Substitutions in a minibinder against a Planctomycetota AAA domain-containing protein

The target was an AAA domain-containing protein from Planctomycetota, modelled with this sequence: MTRLVSIANQKGGVGKTTTAVNLSAGLALSGRRVLLVDLDPQGNASTGLGLPKAAAEYSASTLFTFPEAAANLPVETHVENLYVIEGSLSLLDMESQLADEPDKHLRLRQACSVLAELFSVVVIDCPPSLGLLTMNALNASDYLLIPIQCEYFSMEGLTQILKVTKEIRAATNPSLELGGILFTMYQPEVKLAQEVKDEVMRHFRREVFSTVIARDVALSEAQSFAKTIFEYAPRSVGARNYVELTKEVIRQWSTNV

The starting minibinder had this sequence: MKDFLGFEGEREERPYRAARRILAIEAAGGDDADDLADAAYAGFDSREVFFIMWLIGDPDFDR

Modelled complex:
């Protein structure tokens, strides 16, 4: 059974793209056929895997305009079993192009049902917003993964995306589940980080992954060299953390099949 | 394709031996621990390194 996972947070810089790339790579290295859908107009996940910029008709925007072409969009990456549909600036046009459509938040679902026949896991890297693109991803997904940093406004941001998730579950995607809350760039020596983590844990203990992604410069260095963390710095703390996240995701989300 | 978790006869596999070596290096500590760990990872491709990391992170692995 194919699992569709959205990685989303309306706040930028929370390790969303790093998680999308390295979780997808970890799942692929575990022997799964994985598709990463780069739904960010900036295309950072695509660039982080070394892919040249695709023309708009071969990019993720086509999932919205010609979902019947979805099966032709995935491209191989240098990571065995990992495929990508690239993000592009043409995604910025989707809000205006779909503005008057009554099903504007449901357009990705058809394309994703086609893609689910080709891959065992589809990971969707959402843009840092709760707009049309993210709404489409959530309506097409089985799981939401929320990366967060332990900073002052993290609880407010988390409450906002969880409220949107509840609304989607009540209306357009009843099967959407919270896959987990992932702490990223964690610095255990920083008192504020500890306090925020404890507050999140007090409210969402069961929803928080046991895995924590530490602050590790190797993660950002890997991205600048268009390599996964497993290629760039296999012995790094960051690599170890994403191995553990991969194990936790497989264990946690496969128990419902 | 074999599942990553489907190690058949794997107690004798090179990744298993490397994982045990790395755990022993970490337990011993010392100034040369990084150099010894590098040597234990030598010659493995990225899938095998992923397997080694998987094994050493498992609290039930062969300790």
């Amino acid at each position: 059974m194919t699992r569709l996972v959205s990685i989303a947070n309306q706040k930028g810089g929370v390790g969303k793209t790093t998680t999308a790339v390295n979780l997808s790579a970890g799942l692929a290295l575990s022997g799964r056929r994985v598709l990463l859908v780069d739904l960010d107009p900036q295309g950072n996940a695509s660039t982080g895997l070394g892919l040249p910029k695709a023309a708009a008709e071969y990019s993720a925007s086509t999932l919205f305009t010609f979902p019947e072409a979805a099966a032709n969009l995935p491209v191989e990456t240098h990571v065995e079993n990992l495929y990508v549909i690239e993000g592009s600036l043409s995604l910025l046009d989707m809000e205006s192009q779909l503005a008057d459509e009554p099903d504007k938040h449901l357009r990705l679902r058809q394309a994703c049902s086609v893609l689910a026949e080709l891959f065992s896991v589809v990971v969707i890297d959402c843009p840092p917003s709760l707009g049309l693109l993210t709404m489409n991803a959530l309506n097409a997904s089985d799981y939401l993964l929320i990366p967060i940093q332990c900073e002052y406004f993290s609880m407010e941001g988390l409450t906002q995306i969880l409220k949107v998730t509840k609304e989607i579950r009540a209306a357009t995607n009843p099967s959407l589940e919270l896959g987990g809350i992932l702490f990223t760039m964690y610095q255990p020596e920083v008192k504020l980080a500890q306090e925020v983590k404890d507050e999140v844990m007090r409210h969402f203990r069961r929803e928080v992954f046991s895995t924590v992604i530490a602050r590790d410069v190797a993660l950002s260095e890997a991205q600048s060299f268009a390599k996964t963390i497993f290629e760039y710095a296999p012995r790094s703390v960051g690599a170890r953390n994403y191995v553990e996240l991969t194990k936790e995701v497989i264990r946690q989300w496969s128990t419902n099949v | 394709m074999k599942d990553f978790l489907g190690f058949e006869g794997e107690r004798e596999e090179r990744p298993y031996r490397a994982a045990r070596r790395i755990l022993a290096i970490e337990a011993a500590g010392g100034d040369d621990a990084d150099d010894l760990a590098d040597a234990a990872y030598a010659g493995f491709d990225s899938r095998e390194v992923f397997f080694i990391m998987w094994l050493i992170g498992d609290p039930d692995f062969d300790r």

All structures and binding effects described here are computed estimates, and only experiments could confirm them.

Round 1 made the substitution Ser46→Leu in the binder's third helix, where serine had only grazed target Leu29 and Glu231. Judged against the starting design, it conferred greatly improved predicted binding. The leucine settled against both of those residues and target Phe230, probably covering a nonpolar patch that serine was too small and polar to fill. This variant became the incumbent.

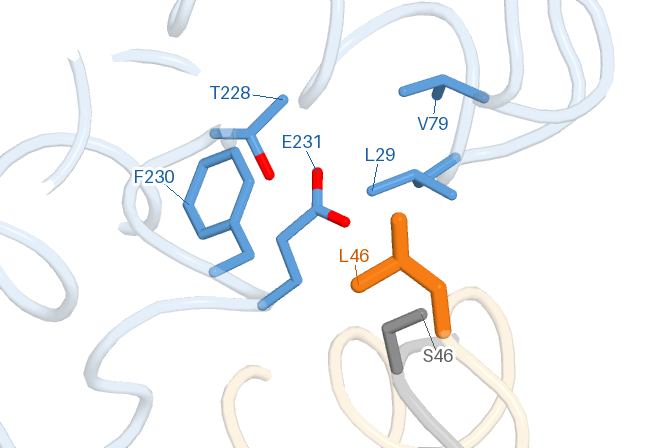
Ser46→Leu is shown with the old side chain in gray, the new one in orange and target residues, including Leu29, Phe230 and Glu231, in blue. Each close-up shows one of several predicted models, with close polar atoms joined by dashes; some don't hold up in repeat predictions, and the text doesn't count them.

Round 2 combined Asp34→Tyr, Met53→Val and Trp54→Asp. Asp34, in the second helix, had formed a salt bridge with target Arg235. In the third helix, Met53 had touched target Phe230, Pro234, Ala239 and Val243, while Trp54 had lain against target Val243, Lys247 and Ile250, with a backbone hydrogen bond to Lys247. The set was evaluated for its effect on binding, and the prediction was strongly unfavorable, so it was dropped. The variant could not be placed reliably on the target. Shrinking two large nonpolar side chains and removing a salt bridge could each have contributed.

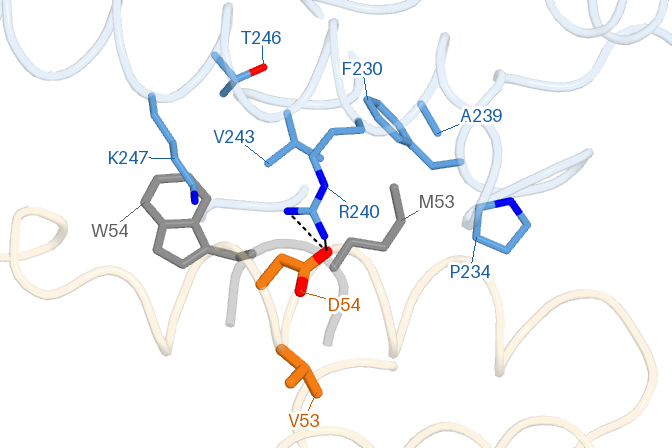
Trp54→Asp and Met53→Val are shown near target Phe230, Pro234, Val243 and Lys247.

Round 3 tried Ile56→Val at a third-helix position with no lasting target contact. Built from the incumbent, the variant was predicted to be neither stronger nor weaker, and it was not kept. Valine also stayed clear of the target, so the missing methyl group presumably had little to do at the interface.

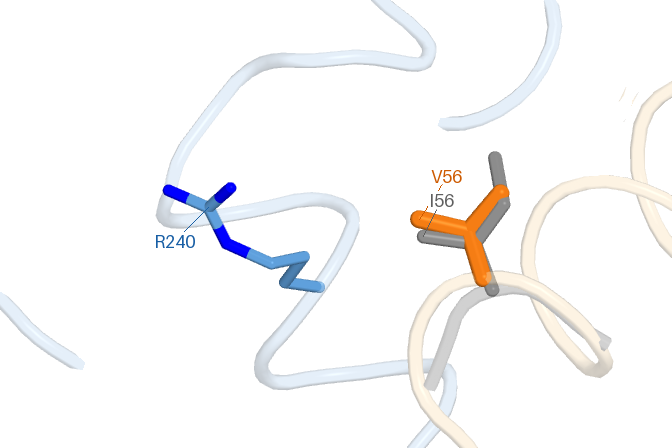
Ile56→Val is shown with target Arg240.

Round 4 changed the third helix with Leu46→His, Met53→Phe and Ile56→Trp. Leu46 had rested on target Leu29, Phe230 and Glu231, Met53 had met target Phe230, Pro234, Ala239 and Val243, and Ile56 had no regular partner. With these swapped in, the design ended up a much weaker predicted binder, and the incumbent stood.

His46 traded target Leu29 for Pro234, Phe53 met target Arg235, Arg240 and Val243, and Trp56 reached target Arg240. Binder Trp54 gained contact with target Ser30 as binder Leu5 lost it, and binder Asp34 and Ala37 both parted from target Arg235. Such scattered changes suggest that the bulkier helix sat differently, although no one substitution could be blamed.

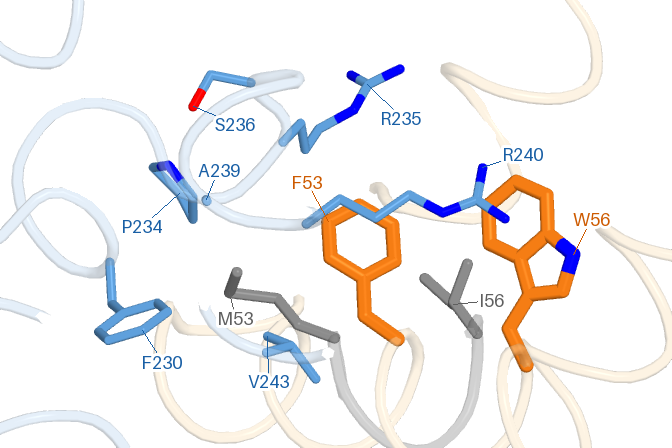
Met53→Phe and Ile56→Trp are shown near target Pro234, Arg235, Arg240 and Val243.

Round 5 brought together Arg20→Gln, Ala37→Asp and Phe50→Tyr. Arg20, in the first helix, had no persistent target contact, and Ala37, in the second, had touched target Arg235. Phe50, in the third, had sat among target Gly26, Leu29, Ser30, Phe230, Val243 and Thr246. The computed consequence was greatly weakened binding, and the set was discarded. No dependable bound structure emerged to explain why. Aspartate may have been a poor fit in a closely packed helical position, but its effect could not be separated from the other two.

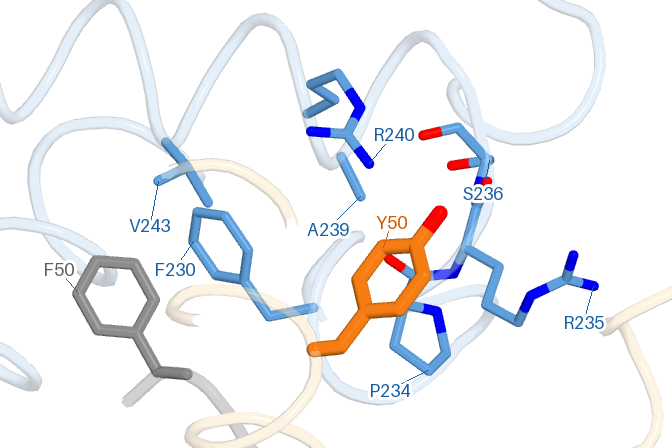
Phe50→Tyr is laid onto the incumbent's pose, with target residues including Phe230, Pro234 and Val243.

Round 6 tested Tyr41→Leu in the second helix, where the ring had leaned on target Pro234 and Arg235. Placed in the incumbent, it shifted predicted binding favorably and was carried forward. Leucine kept both contacts. Binder Glu26 gained a salt bridge with target Arg240, binder Met53 moved from target Phe230 and Val243 to Arg235 and Arg240, and binder Leu5 lost touch with target Ser30. The smaller side chain may have let the binder sit more comfortably against the two arginines.

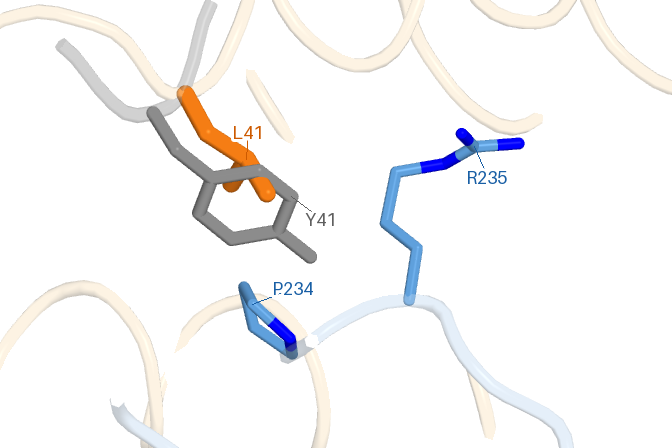
Tyr41→Leu is shown beside target Pro234 and Arg235.

Round 7 combined Phe4→Val, Ala37→Gly and Phe50→Tyr. Phe4, in the binder's N-terminal loop, had touched target Ser30, Ala37 had met target Arg235, and Phe50 had filled the site around target Gly26 and Phe230. Judged against the incumbent, the set conferred essentially no change in predicted binding and was not adopted.

Val4 still reached target Ser30, but Gly37 only brushed target Arg235, which gained a contact with binder Ile22 and lost its salt bridge with binder Glu26. Tyr50 kept the old ring's partners except target Thr246 and formed a hydrogen bond to the backbone of target Gly26. Gains and losses may have cancelled. Tyrosine could evidently be accommodated in this setting, which cast more suspicion on the other two substitutions of round 5.

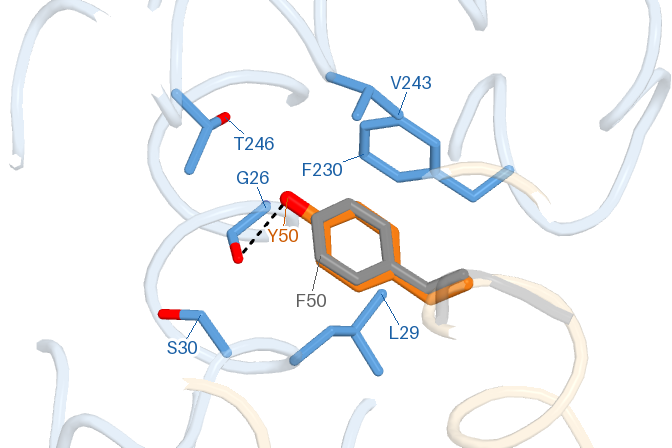
Phe50→Tyr is shown among target Gly26, Leu29, Ser30, Phe230, Val243 and Thr246.

Round 8 made Asp38→Val in the second helix, where aspartate had formed a salt bridge with target Arg235. Its effect on binding was evaluated, and the computed call was unfavorable, so aspartate stayed. Valine touched the arginine but could not pair with its charge, and the salt bridge from binder Asp34 disappeared too. The two aspartates, a helical turn apart, probably held that arginine in place together.

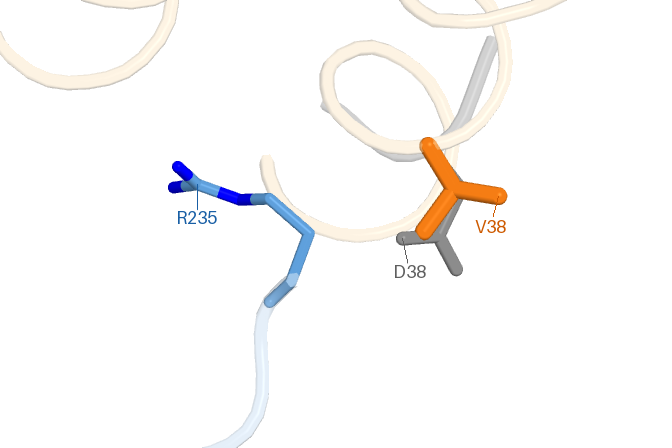
Asp38→Val is shown beside target Arg235.

Round 9 tried Ala42→Glu in the loop after the second helix, where alanine had no consistent target contact. The variant was modelled as neither a stronger nor a weaker binder than the incumbent, which was retained. Glutamate found no partner either and presumably faced solvent, although binder Leu5 regained its contact with target Ser30.

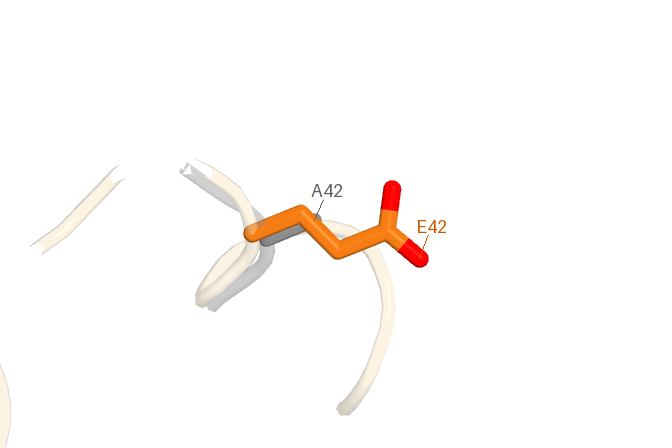
Ala42→Glu is shown with no target residue near enough to draw.

Round 10 joined Ala42→Glu to Pro15→Ser and Tyr16→Met, the latter two in the first helix. None of the old residues had a stable hold on the target. With all three swapped in, the design ended up a stronger predicted binder and became the incumbent.

The new residues did not engage the target either, but the binder's N-terminal loop gained contacts. Its Asp3 made a backbone hydrogen bond to target Arg32 and touched target Ile250, and its Leu5 paired backbone to backbone with target Ser30. Replacing a helical proline might have relaxed the chain leading from this loop. Since Ala42→Glu alone had been neutral, position 15 or 16 was probably involved, but their separate roles were untested.

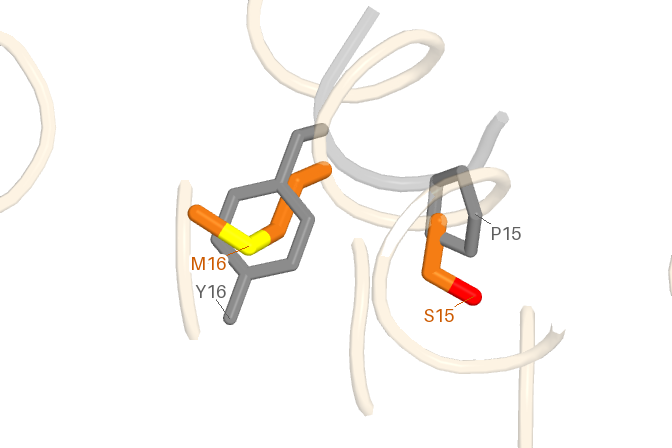
Pro15→Ser and Tyr16→Met are shown with no target residue within drawing range.

Round 11 tested Glu12→Tyr at a first-helix position that had no regular target partner. The predicted consequence was preserved binding, and the incumbent stayed. Tyrosine made no lasting contact either, which probably explains why exchanging a charge for a ring mattered little.

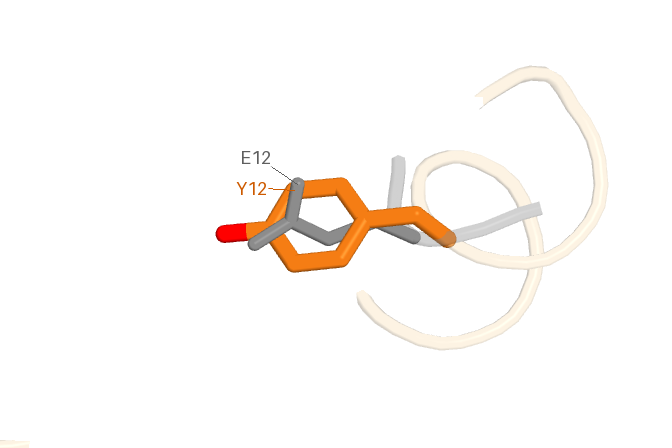
Glu12→Tyr is shown with no target residue close enough to appear.

Round 12 made Ala37→Tyr, where the alanine's methyl group had rested against target Arg235. Placed in the incumbent, it shifted modelled binding unfavorably and was rejected. Tyrosine still touched Arg235, and binder Asp34 also packed against that arginine, but binder Glu26, Leu41 and Met53 all lost their contacts with it. Met53 turned toward target Phe230 and Val243. The large ring seems to have crowded out partners for which alanine had left room.

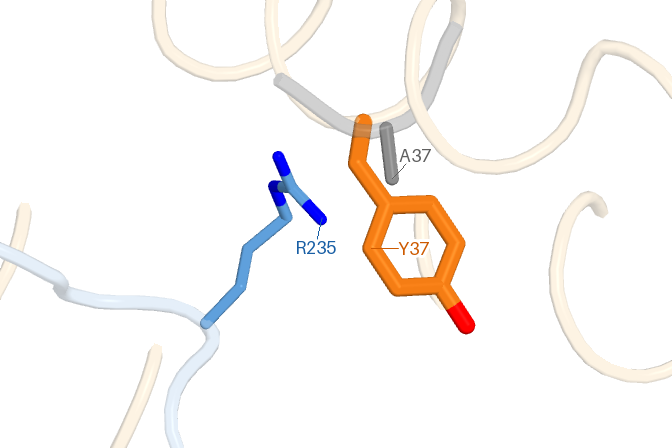
Ala37→Tyr is shown beside target Arg235.

Round 13 tried Leu5→Glu in the N-terminal loop. Leucine had lain against target Gly31 and Arg32, with its backbone bonded to that of target Ser30. Judged against the incumbent, the substitution conferred no appreciable change in predicted binding and was left out. Glutamate kept the backbone hydrogen bond and replaced the packing with a salt bridge to Arg32, apparently an even trade.

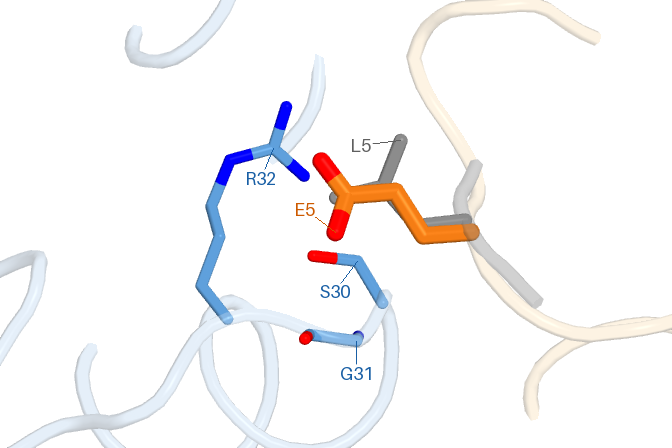
Leu5→Glu is shown with target Ser30, Gly31 and Arg32.

Round 14 made Asp3→Glu in the same loop, where aspartate had touched target Ile250 and made a backbone hydrogen bond to target Arg32. When its effect on binding was evaluated, the prediction was neutral, and the incumbent remained. Glutamate kept both interactions and reached target Arg251 to form a salt bridge. Exposed charge pairs compete with water, which may be why this one added little.

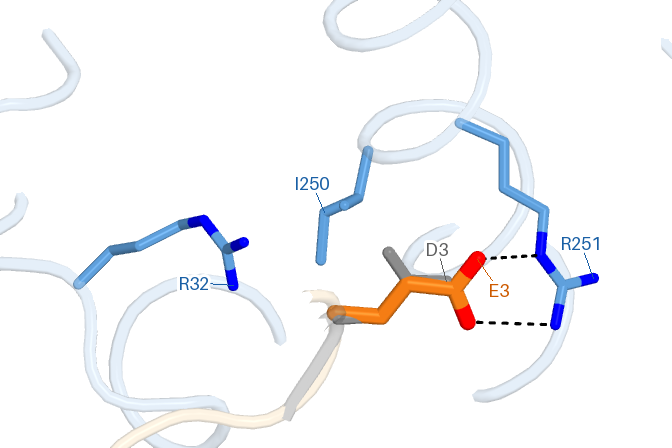
Asp3→Glu is shown with target Arg32, Ile250 and Arg251.

Round 15 tested Leu5→Tyr, again replacing the leucine that ran alongside target Ser30, Gly31 and Arg32. Built from the incumbent, this variant was expected to bind about equally well and was not taken forward. Tyrosine preserved the existing interactions, touched target Val257 and formed a hydrogen bond to its backbone. That valine ends the modelled chain and may be too mobile to offer much support.

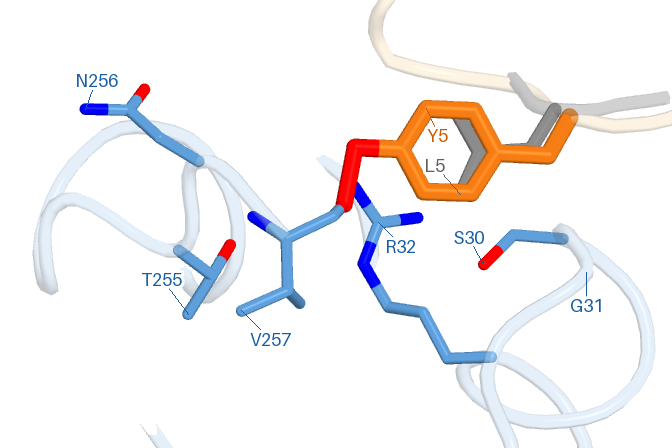
Leu5→Tyr is shown near target Ser30, Gly31, Arg32 and Val257.

The best design overall was the incumbent from round 10: MKDFLGFEGEREERSMRAARRILAIEAAGGDDADDLADAALEGFDLREVFFIMWLIGDPDFDR

It carried Pro15→Ser, Tyr16→Met, Tyr41→Leu, Ala42→Glu and Ser46→Leu. Its interface was modelled with confidence, and it was predicted to bind far better than the starting design.

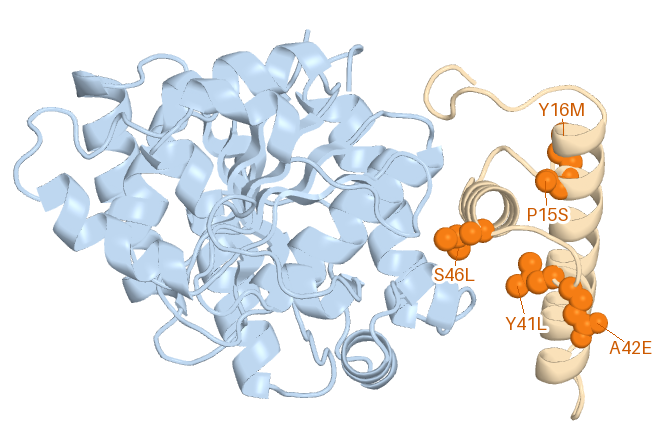
The whole final complex is shown with the target in pale blue, the binder in pale orange and side chains that differ from the start as orange spheres.

Against this target, the predictions favored a nonpolar face on the binder's third helix. Leucine at position 46, against target Leu29, Phe230 and Glu231, gave the clearest gain from a single substitution. Alongside it, binder Val49 met target Pro234, an aromatic ring at 50 filled the site near target Gly26, binder Met53 reached target Pro234, Arg235 and Arg240, and binder Trp54 covered target Lys247 and Ile250. Variants that replaced Met53 or Trp54 fared much worse, though always with other substitutions present.

Around target Arg235, the predictions favored acidic binder residues at 26, 34 and 38, a small uncharged residue at 37 and leucine over tyrosine at 41. They argued against removing the charge at 38 or adding bulk at 37. In the binder's N-terminal loop, the favored design made backbone hydrogen bonds from positions 3 and 5 to target Arg32 and Ser30. Each side chain tried at those two positions was tolerated, but their extra contacts brought no predicted gain.